# Antibody Fv variants against a tick cystatin domain-containing protein

The target was a cystatin domain-containing protein from Ixodidae.

Target sequence: MASPRVGGLSQELKPADATVQEICEKVRSDVENKLGQTFAEFTPVNYKTQVVNGTNYFIKVRVGSDQYVHVRAHKSFQGDVTFAAVQENKSLDDEVEHFA

Starting Fv, numbered sequentially along each chain: VH: EVQLVESGGGLVQPGGSLRLSCAASGFTFDPIVINWVRQAPGKGLEWVGEILVYSKISTTHYAESVKGRFTISRDDSKNSLYLQMNSLKTEDTAVYYCARLGAGSGKKKSPLYLKQPWGQGTTVTVSS VL: DIVMTQTPLSLSVTPGQPASISCKSSQSLLLRNGRNLLNWVLQKPGQSPQRLIYEASKRSSGVPDRFSGSGSGTDFTLKISRVEAEDVGVYYCMQYYLKYTFGQGTKLEIK

Predicted structure:
């Protein structure tokens, strides 16, 4: 079992998988509403996690040709997913990190 | 120095197949977005398709004119991408480039920087 | 599909004179954050294309400052303040808002 780091923040950068694909499907409309635009694409690329009361997911999402955002979402122990925050104007080589 | 090099062009009959290669030099295709662009003789540039590569994931999109006939794939062991072209038509005759399009890799300090973001091209001729 | 329309399609310029190329898109390329998803590309005779300008107005590394891009939304302009012999070639605008589309190209020649 992987040990979480002190403070619950994982340094492991994971490639997108079924977990974040599902999370992105659940929060896509919240991100689009927050940013005031509809995206042609909403494809997770990679992510990091943080153990909290549940799990915070910090996900790099491709939203168009050379357009990326970083999305924070929370998944509770019950499996409920909520949108928390988004950072615009990211590039493919900007590493996803913790953000408020 | 980082660069892209295309190869695999040649003469092929209509209905035939051909596989083009795009080899990376001085960097790896992970993560990256690479596009195929073509230019018919005496004509302008036409986008063919793209591949986003990250770890084990590849996501592709194609121009309508080639969808269902062309496939972009990767070979990490050779640090290369391929354009598989099937059911070729005479209108597919062109010089084919692999390139980075968009805003990325324009800065020299970026790990994805390509001094020459377009390859030199490889010629495909589809003719009886 | 987003259609990109360039004018003029051909331009003949005396060395040292300015040149201007227009590009219009069939829909806005402007993001909410102020970025315009448009590049300018030059293909010199016998060479591969090279990117000159990204995000409408930002020069790529190594591009001389006599090249400038401007415009927003649907209307964009590439200007060369003083044309030099090595500027000969075909200039394309290209959008990357929804997939990728090139303009028809503008051939720049020296008189």
């Amino acid at each position: 079992m992987a040990s979480p780091r002190v403070g619950g923040l994982s340094q492991e950068l994971k490639p997108a998988d079924a977990t974040v694909q599902e999370i992105c499907e659940k929060v896509r409309s919240d991100v689009e509403n927050k940013l005031g635009q509809t995206f042609a694409e909403f494809t997770p690329v990679n992510y990091k996690t943080q153990v909290v009361n549940g799990t915070n997911y910090f996900i790099k999402v491709r939203v168009g040709s050379d357009q990326y955002v970083h999305v924070r979402a929370h998944k509770s122990f019950q499996g409920d997913v909520t949108f928390a925050a988004v950072q615009e104007n990211k590039s493919l080589d900007d590493e996803v990190e913790h953000f408020a | 120095e980082v660069q892209l090099v295309e190869s695999g062009g040649g003469l092929v009959q209509p209905g035939g197949s051909l596989r083009l290669s795009c080899a990376a030099s001085g960097f790896t295709f992970d993560p990256i977005v690479i596009n195929w662009v073509r230019q018919a003789p005496g004509k302008g540039l036409e986008w063919v398709g793209e591949i986003l590569v990250y770890s084990k994931i590849s996501t592709t999109h194609y121009a309508e004119s080639v969808k269902g006939r062309f496939t972009i794939s990767r070979d990490d062991s050779k640090n290369s991408l391929y354009l598989q072209m099937n059911s070729l038509k005479t209108e597919d005759t062109a010089v084919y480039y692999c390139a980075r399009l968009g805003a990325g890799s324009g800065k020299k300090k970026s790990p994805l920087y390509l001094k020459q973001p377009w390859g030199q091209g490889t010629t495909v001729t589809v003719s009886s | 599909d987003i259609v990109m329309t360039q004018t003029p399609l051909s331009l003949s310029v005396t060395p040292g004179q300015p040149a201007s190329i227009s590009c219009k898109s069939s829909q806005s390329l402007l993001l909410r954050n102020g970025r315009n998803l448009l590049n300018w590309v030059l293909q010199k005779p016998g060479q591969s294309p090279q990117r000159l300008i990204y995000e409408a107005s930002k020069r790529s590394s190594g591009v001389p400052d006599r090249f400038s891009g401007s415009g927003s939304g649907t209307d964009f302009t590439l200007k060369i303040s003083r044309v030099e012999a090595e500027d000969v070639g075909v200039y394309y605008c290209m959008q990357y808002y929804l997939k990728y589309t090139f303009g028809q190209g503008t051939k720049l020649e020296i008189k």

All structures and outcomes were computed, with each effect judged by how a predicted interface scored and nothing measured in the lab.

## Trial 1

Light-chain Y100T ranked level with the template, the best design so far and here the starting Fv. The tyrosine had rested against target Ser65, which threonine only grazed, so that packing appeared dispensable.

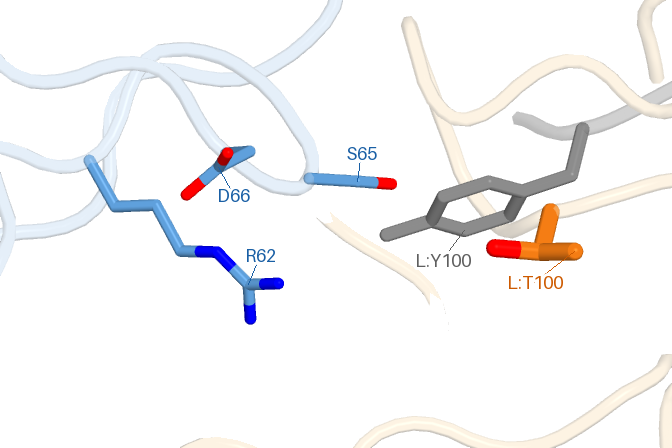
Light-chain Y100T is shown near target Ser65 and Asp66, with the old side chain gray, the new one orange and target residues blue. Here and below, any dashes link polar atoms that lie close in one sampled model; the text counts only contacts that most of the models share.

## Trial 2

Light-chain R32G left the ranking essentially unchanged. Arginine had packed against target Leu35, hydrogen-bonded to its backbone and formed a salt bridge with target Glu88. Glycine kept none of this, suggesting that these contacts contributed little overall.

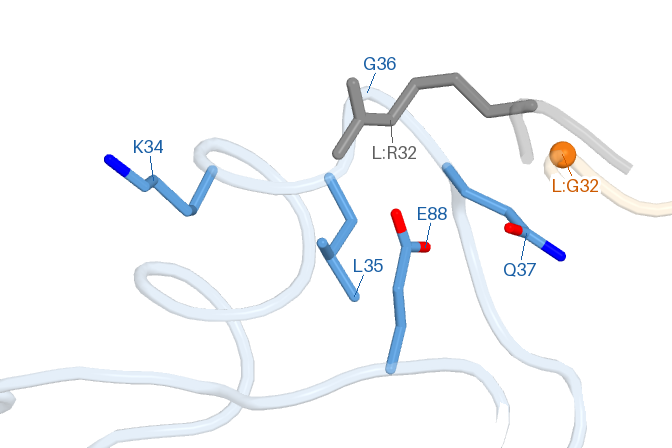
Light-chain R32G is shown near target Leu35, Gln37 and Glu88.

## Trial 3

With heavy-chain L52T and light-chain R32G, the modelled interface deteriorated. Threonine still met target Leu92, while glycine again gave up the arginine's contacts. Since R32G alone had been neutral, the likelier cause was the smaller, more polar threonine against a hydrophobic partner, though the changes may have acted together.

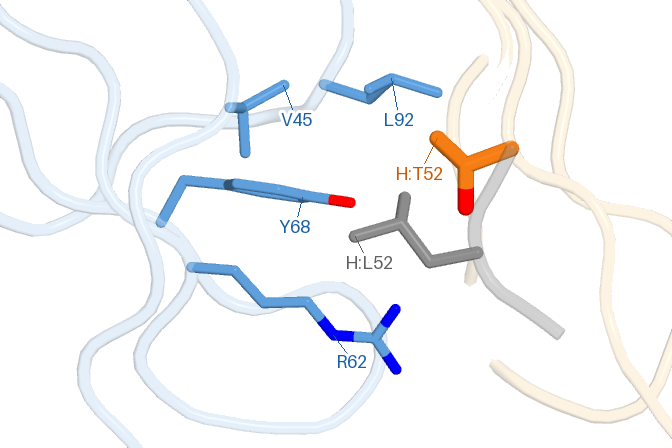
Heavy-chain L52T is shown with target Arg62, Tyr68 and Leu92.

## Trial 4

Heavy-chain I32P/E50Y/Y54T ranked far worse. In the template, the isoleucine had brushed target Leu92, the glutamate had paired with target Arg62, and the tyrosine had covered target Pro15, Val45 and Asn46. The variant could not be placed reliably, so lost charge pairing, lost aromatic packing and a proline-distorted loop all remained possible causes.

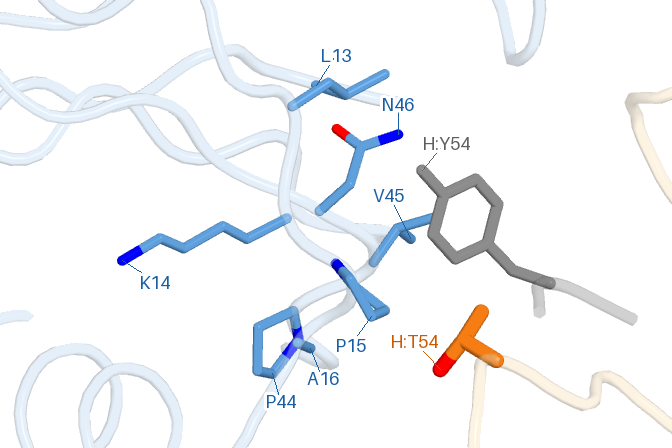
Heavy-chain Y54T is overlaid on the template's pose near target Pro15, Val45 and Asn46.

## Trial 5

Heavy-chain P31A/V33Y with light-chain Y100A was far inferior by the score. The proline had contacted target Leu92, the valine had skimmed target Arg62, Tyr68 and Leu92, and the light-chain tyrosine had met target Ser65. No dependable pose emerged. A ring in place of valine may have crowded the site, but that change was not isolated.

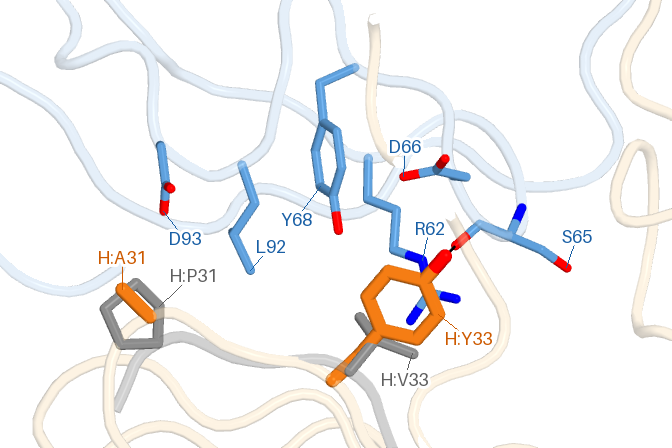
Heavy-chain P31A/V33Y is shown with target Arg62, Tyr68 and Leu92.

## Trial 6

Heavy-chain S55G made no appreciable difference to the score. Glycine dropped the serine's contact with target Pro15, apparently a minor one.

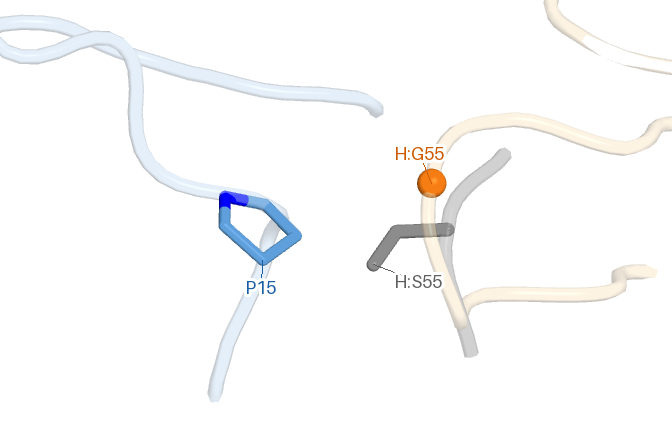
Heavy-chain S55G is shown beside target Pro15.

## Trial 7

Light-chain L98F improved the modelled interface and entered the template. In CDR-L3, leucine had scarcely reached target Ala40, whereas phenylalanine packed against both Ala40 and Glu41. The larger ring probably covered surface that leucine left open. Heavy-chain Leu52 also gained contact with target Arg62 and Tyr68.

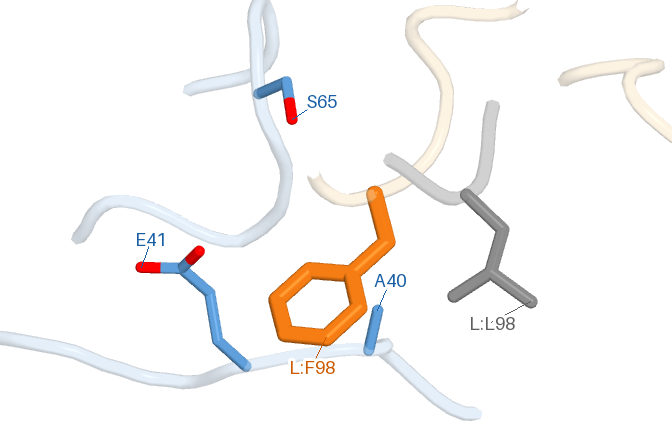
Light-chain L98F is shown with target Ala40 and Glu41.

## Trial 8

The modelled interface deteriorated sharply with heavy-chain I32N/E50R and light-chain K99I. Previously, the isoleucine had grazed target Leu92, the glutamate had bridged to target Arg62, and the lysine had made a backbone hydrogen bond to target Ser65. Repulsion between the new arginine and target Arg62 was plausible, but the pose was too uncertain to tell.

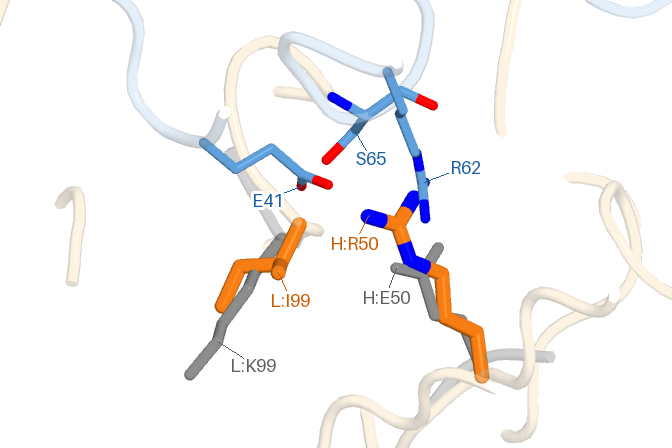
Heavy-chain E50R and light-chain K99I are overlaid on the template's pose near target Glu41, Arg62 and Ser65.

## Trial 9

Heavy-chain P31R with light-chain N33Q/Y97N ranked better, and all three changes were carried forward. Where proline had touched target Leu92, arginine lay against target Asp93, hydrogen-bonded to its backbone and formed a salt bridge with target Glu95. A positive charge seemed well suited to this acidic loop.

Light-chain residue 33 moved its hydrogen bond and packing from target Asn89 to Glu88. Light-chain Asn97 kept the backbone bonds to target Ser65 and Gln67 and added a side-chain bond to the latter. No single change could be given the credit.

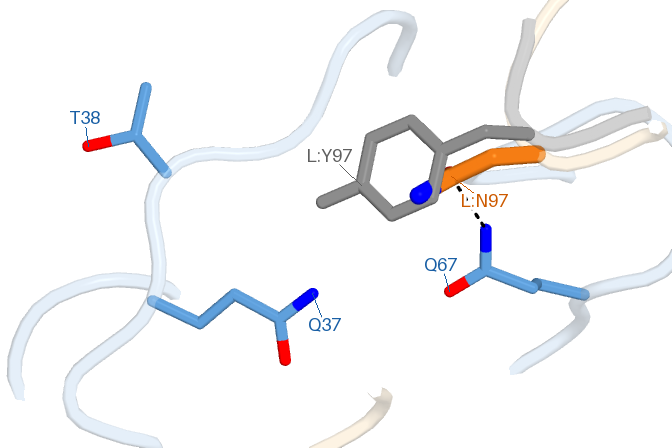
Light-chain Y97N is shown with target Gln37, Thr38 and Gln67.

## Trial 10

Light-chain Y96K was inferior to the new template. Lysine preserved the tyrosine's packing against target Asp66 and added a salt bridge. However, light-chain Arg35 lost its own bridge to that aspartate, heavy-chain Arg31 lost its bridge to target Glu95, and heavy-chain Tyr54 left target Lys60. The new pair may have displaced more than it supplied.

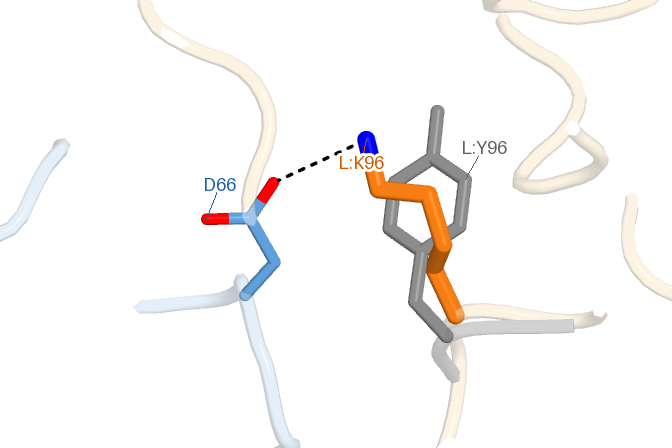
Light-chain Y96K is shown beside target Asp66.

## Trial 11

Combining heavy-chain G102R with light-chain Y100I gave a far worse ranking. Arginine packed and paired with target Asp66, which glycine had hardly touched, while isoleucine largely withdrew from target Ser65. Heavy-chain Tyr54 again left target Lys60. These contacts did not explain so large a drop.

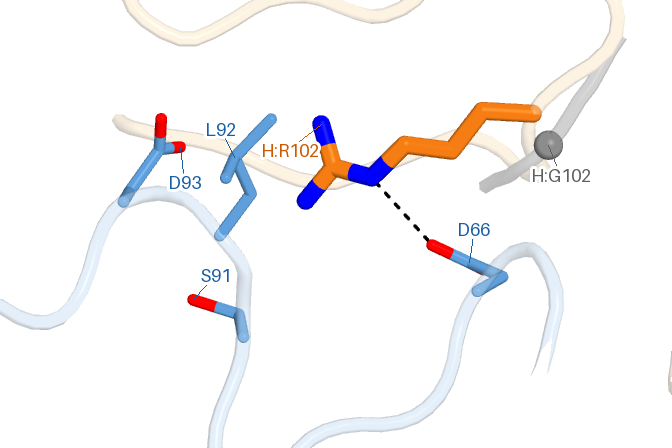
Heavy-chain G102R is shown near target Asp66, Ser91 and Asp93.

## Trial 12

Light-chain L31F/R32E scored on a par with the template. Phenylalanine extended the leucine's contact with target Gln67 to Gln37 and Phe39. Glutamate replaced the arginine's salt bridge to target Glu88 with a like-charge approach, but hydrogen-bonded to the backbone of target Asn89. Nearby light-chain contacts with target Asp66 also lapsed, and gains and losses may have cancelled.

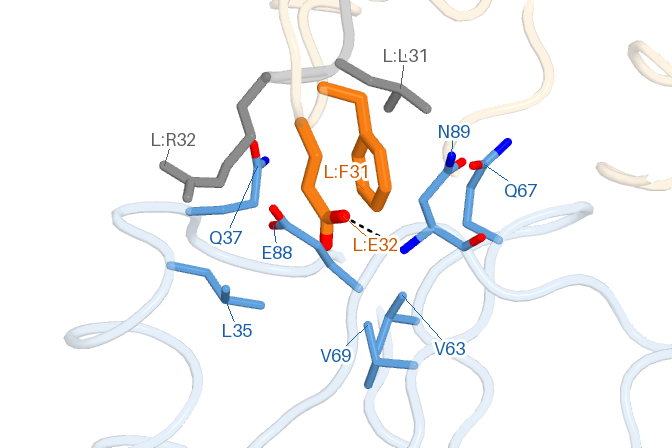
Light-chain L31F/R32E is shown with target Gln37, Gln67, Glu88 and Asn89.

## Trial 13

The ranking held steady with heavy-chain K107H. Lysine's salt bridge to target Asp94 became a hydrogen bond, and histidine also leaned on target Asp93, apparently an even exchange.

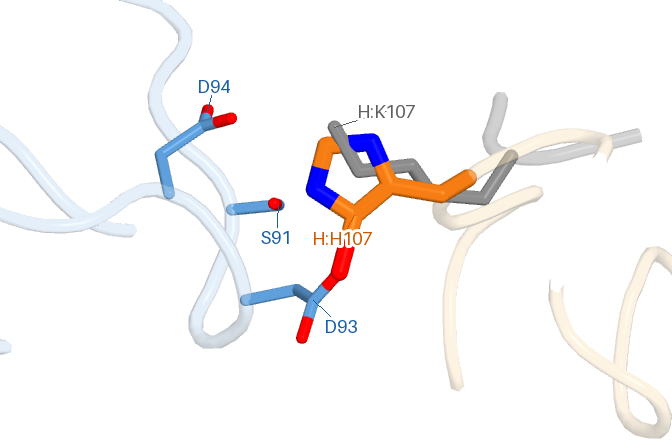
Heavy-chain K107H is shown near target Asp93 and Asp94.

## Trial 14

Heavy-chain I57Y with light-chain Q33N was superior by the score and became the template. Tyrosine sat against target Pro15 as isoleucine had, perhaps more favorably, since aromatic rings stack well on proline. The restored asparagine returned from target Glu88 to Asn89, and light-chain Asn97 lost its backbone bond to target Gln67. Either change could have supplied the gain.

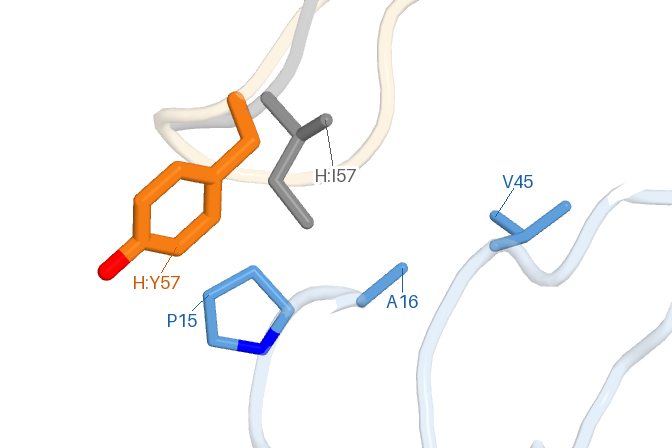
Heavy-chain I57Y is shown with target Pro15, Ala16 and Val45.

## Trial 15

Heavy-chain V33F/G106E made the modelled interface deteriorate severely. Valine had lightly touched target Arg62, Tyr68 and Leu92, and glycine had just reached target Ser91. The variant had no trustworthy placement. Crowding by the ring, an added acid near an acidic loop or lost glycine flexibility could each have contributed.

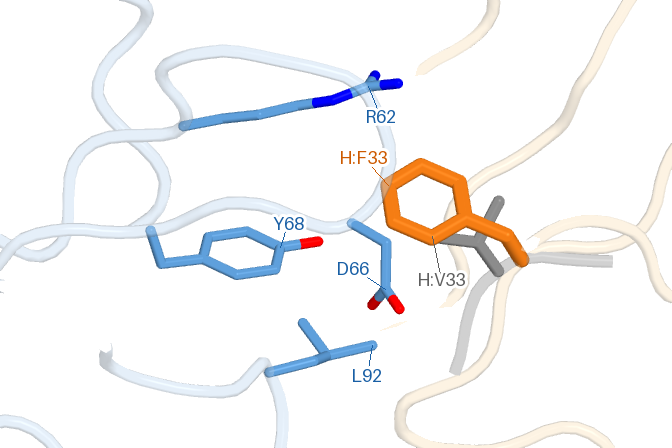
Heavy-chain V33F is shown with target Arg62, Tyr68 and Leu92.

## Trial 16

Heavy-chain G102Q ranked about the same as the template. Glutamine packed against target Asp66, which glycine had only brushed. Heavy-chain Lys108 gained a salt bridge to target Asp93, while light-chain Leu37 and Asn97 lost contacts with target Gln67. The position therefore seemed to have room for a neutral side chain.

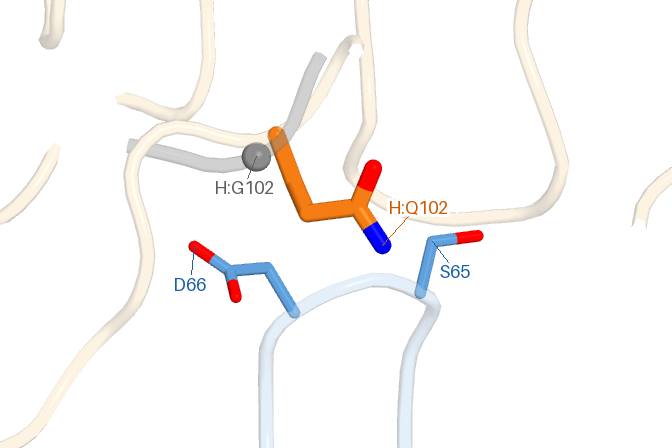
Heavy-chain G102Q is shown beside target Ser65 and Asp66.

## Trial 17

Light-chain K99S was neutral by the score. The hydrogen bond to target Ser65 came from the binder's backbone and survived, which probably explained the tolerance.

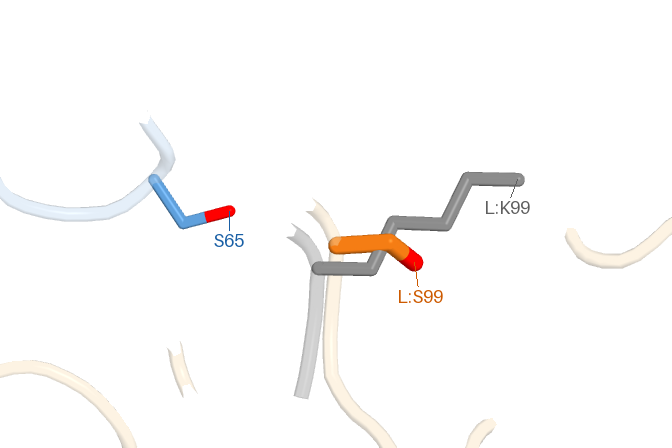
Light-chain K99S is shown beside target Ser65.

## Trial 18

Heavy-chain L52Y/G106Y ranked far worse. Heavy-chain Tyr52 kept the leucine's contact with target Leu92 but traded target Arg62 for Val45. Heavy-chain Tyr106 found no stable partner where glycine had grazed target Ser91. Heavy-chain Arg31 also lost its bonds to target Asp93 and Glu95, suggesting that bulk at one or both sites disturbed the surrounding loops.

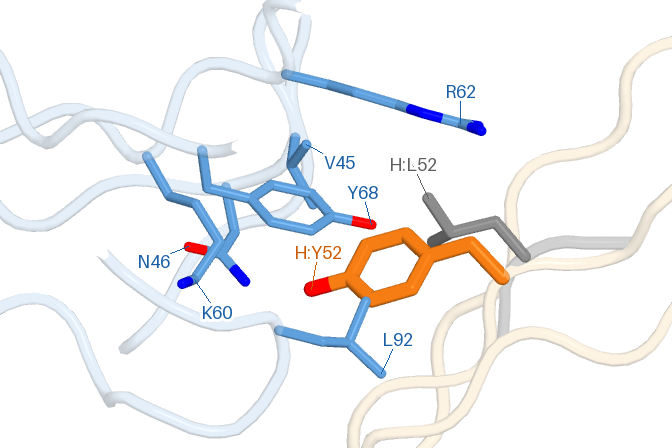
Heavy-chain L52Y is shown with target Val45, Arg62 and Leu92.

## The best design

The variant from trial 14 ranked best, far above the start, and its interface was confidently predicted. It carried heavy-chain P31R/I57Y and light-chain Y97N/L98F.

Final sequence: VH: EVQLVESGGGLVQPGGSLRLSCAASGFTFDRIVINWVRQAPGKGLEWVGEILVYSKYSTTHYAESVKGRFTISRDDSKNSLYLQMNSLKTEDTAVYYCARLGAGSGKKKSPLYLKQPWGQGTTVTVSS VL: DIVMTQTPLSLSVTPGQPASISCKSSQSLLLRNGRNLLNWVLQKPGQSPQRLIYEASKRSSGVPDRFSGSGSGTDFTLKISRVEAEDVGVYYCMQYNFKYTFGQGTKLEIK

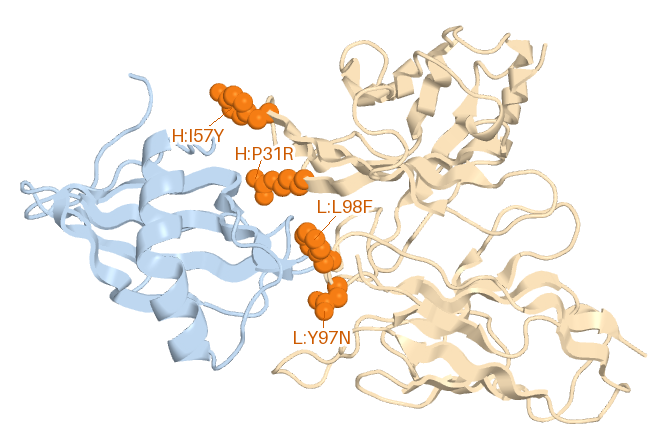
The final complex is shown with the target pale blue, the binder pale orange and side chains that differ from the start as orange spheres.

## What the predictions favored

On the heavy chain, the predictions favored Arg31 facing the target's acidic Asp93–Glu95 stretch, Glu50 opposite target Arg62, and a medium-sized hydrophobic Leu52 against target Leu92. Aromatic heavy-chain Tyr54 covered target Leu13, Lys60 and Leu92, while heavy-chain Tyr57 met target Pro15. These preferences were inferred from combined changes.

On the light chain, the clearest preference was an aromatic Phe98 against target Ala40 and Glu41. The best design also had small polar light-chain Asn33 and Asn97 bonding to target Asn89 and Gln67, respectively. Backbone groups of CDR-L3 and CDR-H3 held the target's Ser65–Asp66 loop. Light-chain positions 32, 99 and 100 and heavy-chain positions 55 and 107 each tolerated a single change.

The results argued against further positive charge beside target Asp66, even when it formed a salt bridge. More tentatively, since these changes came in combinations, they argued against aromatics at heavy-chain positions 33 and 52, and against replacing heavy-chain Ile32, Glu50, Tyr54 or Gly106.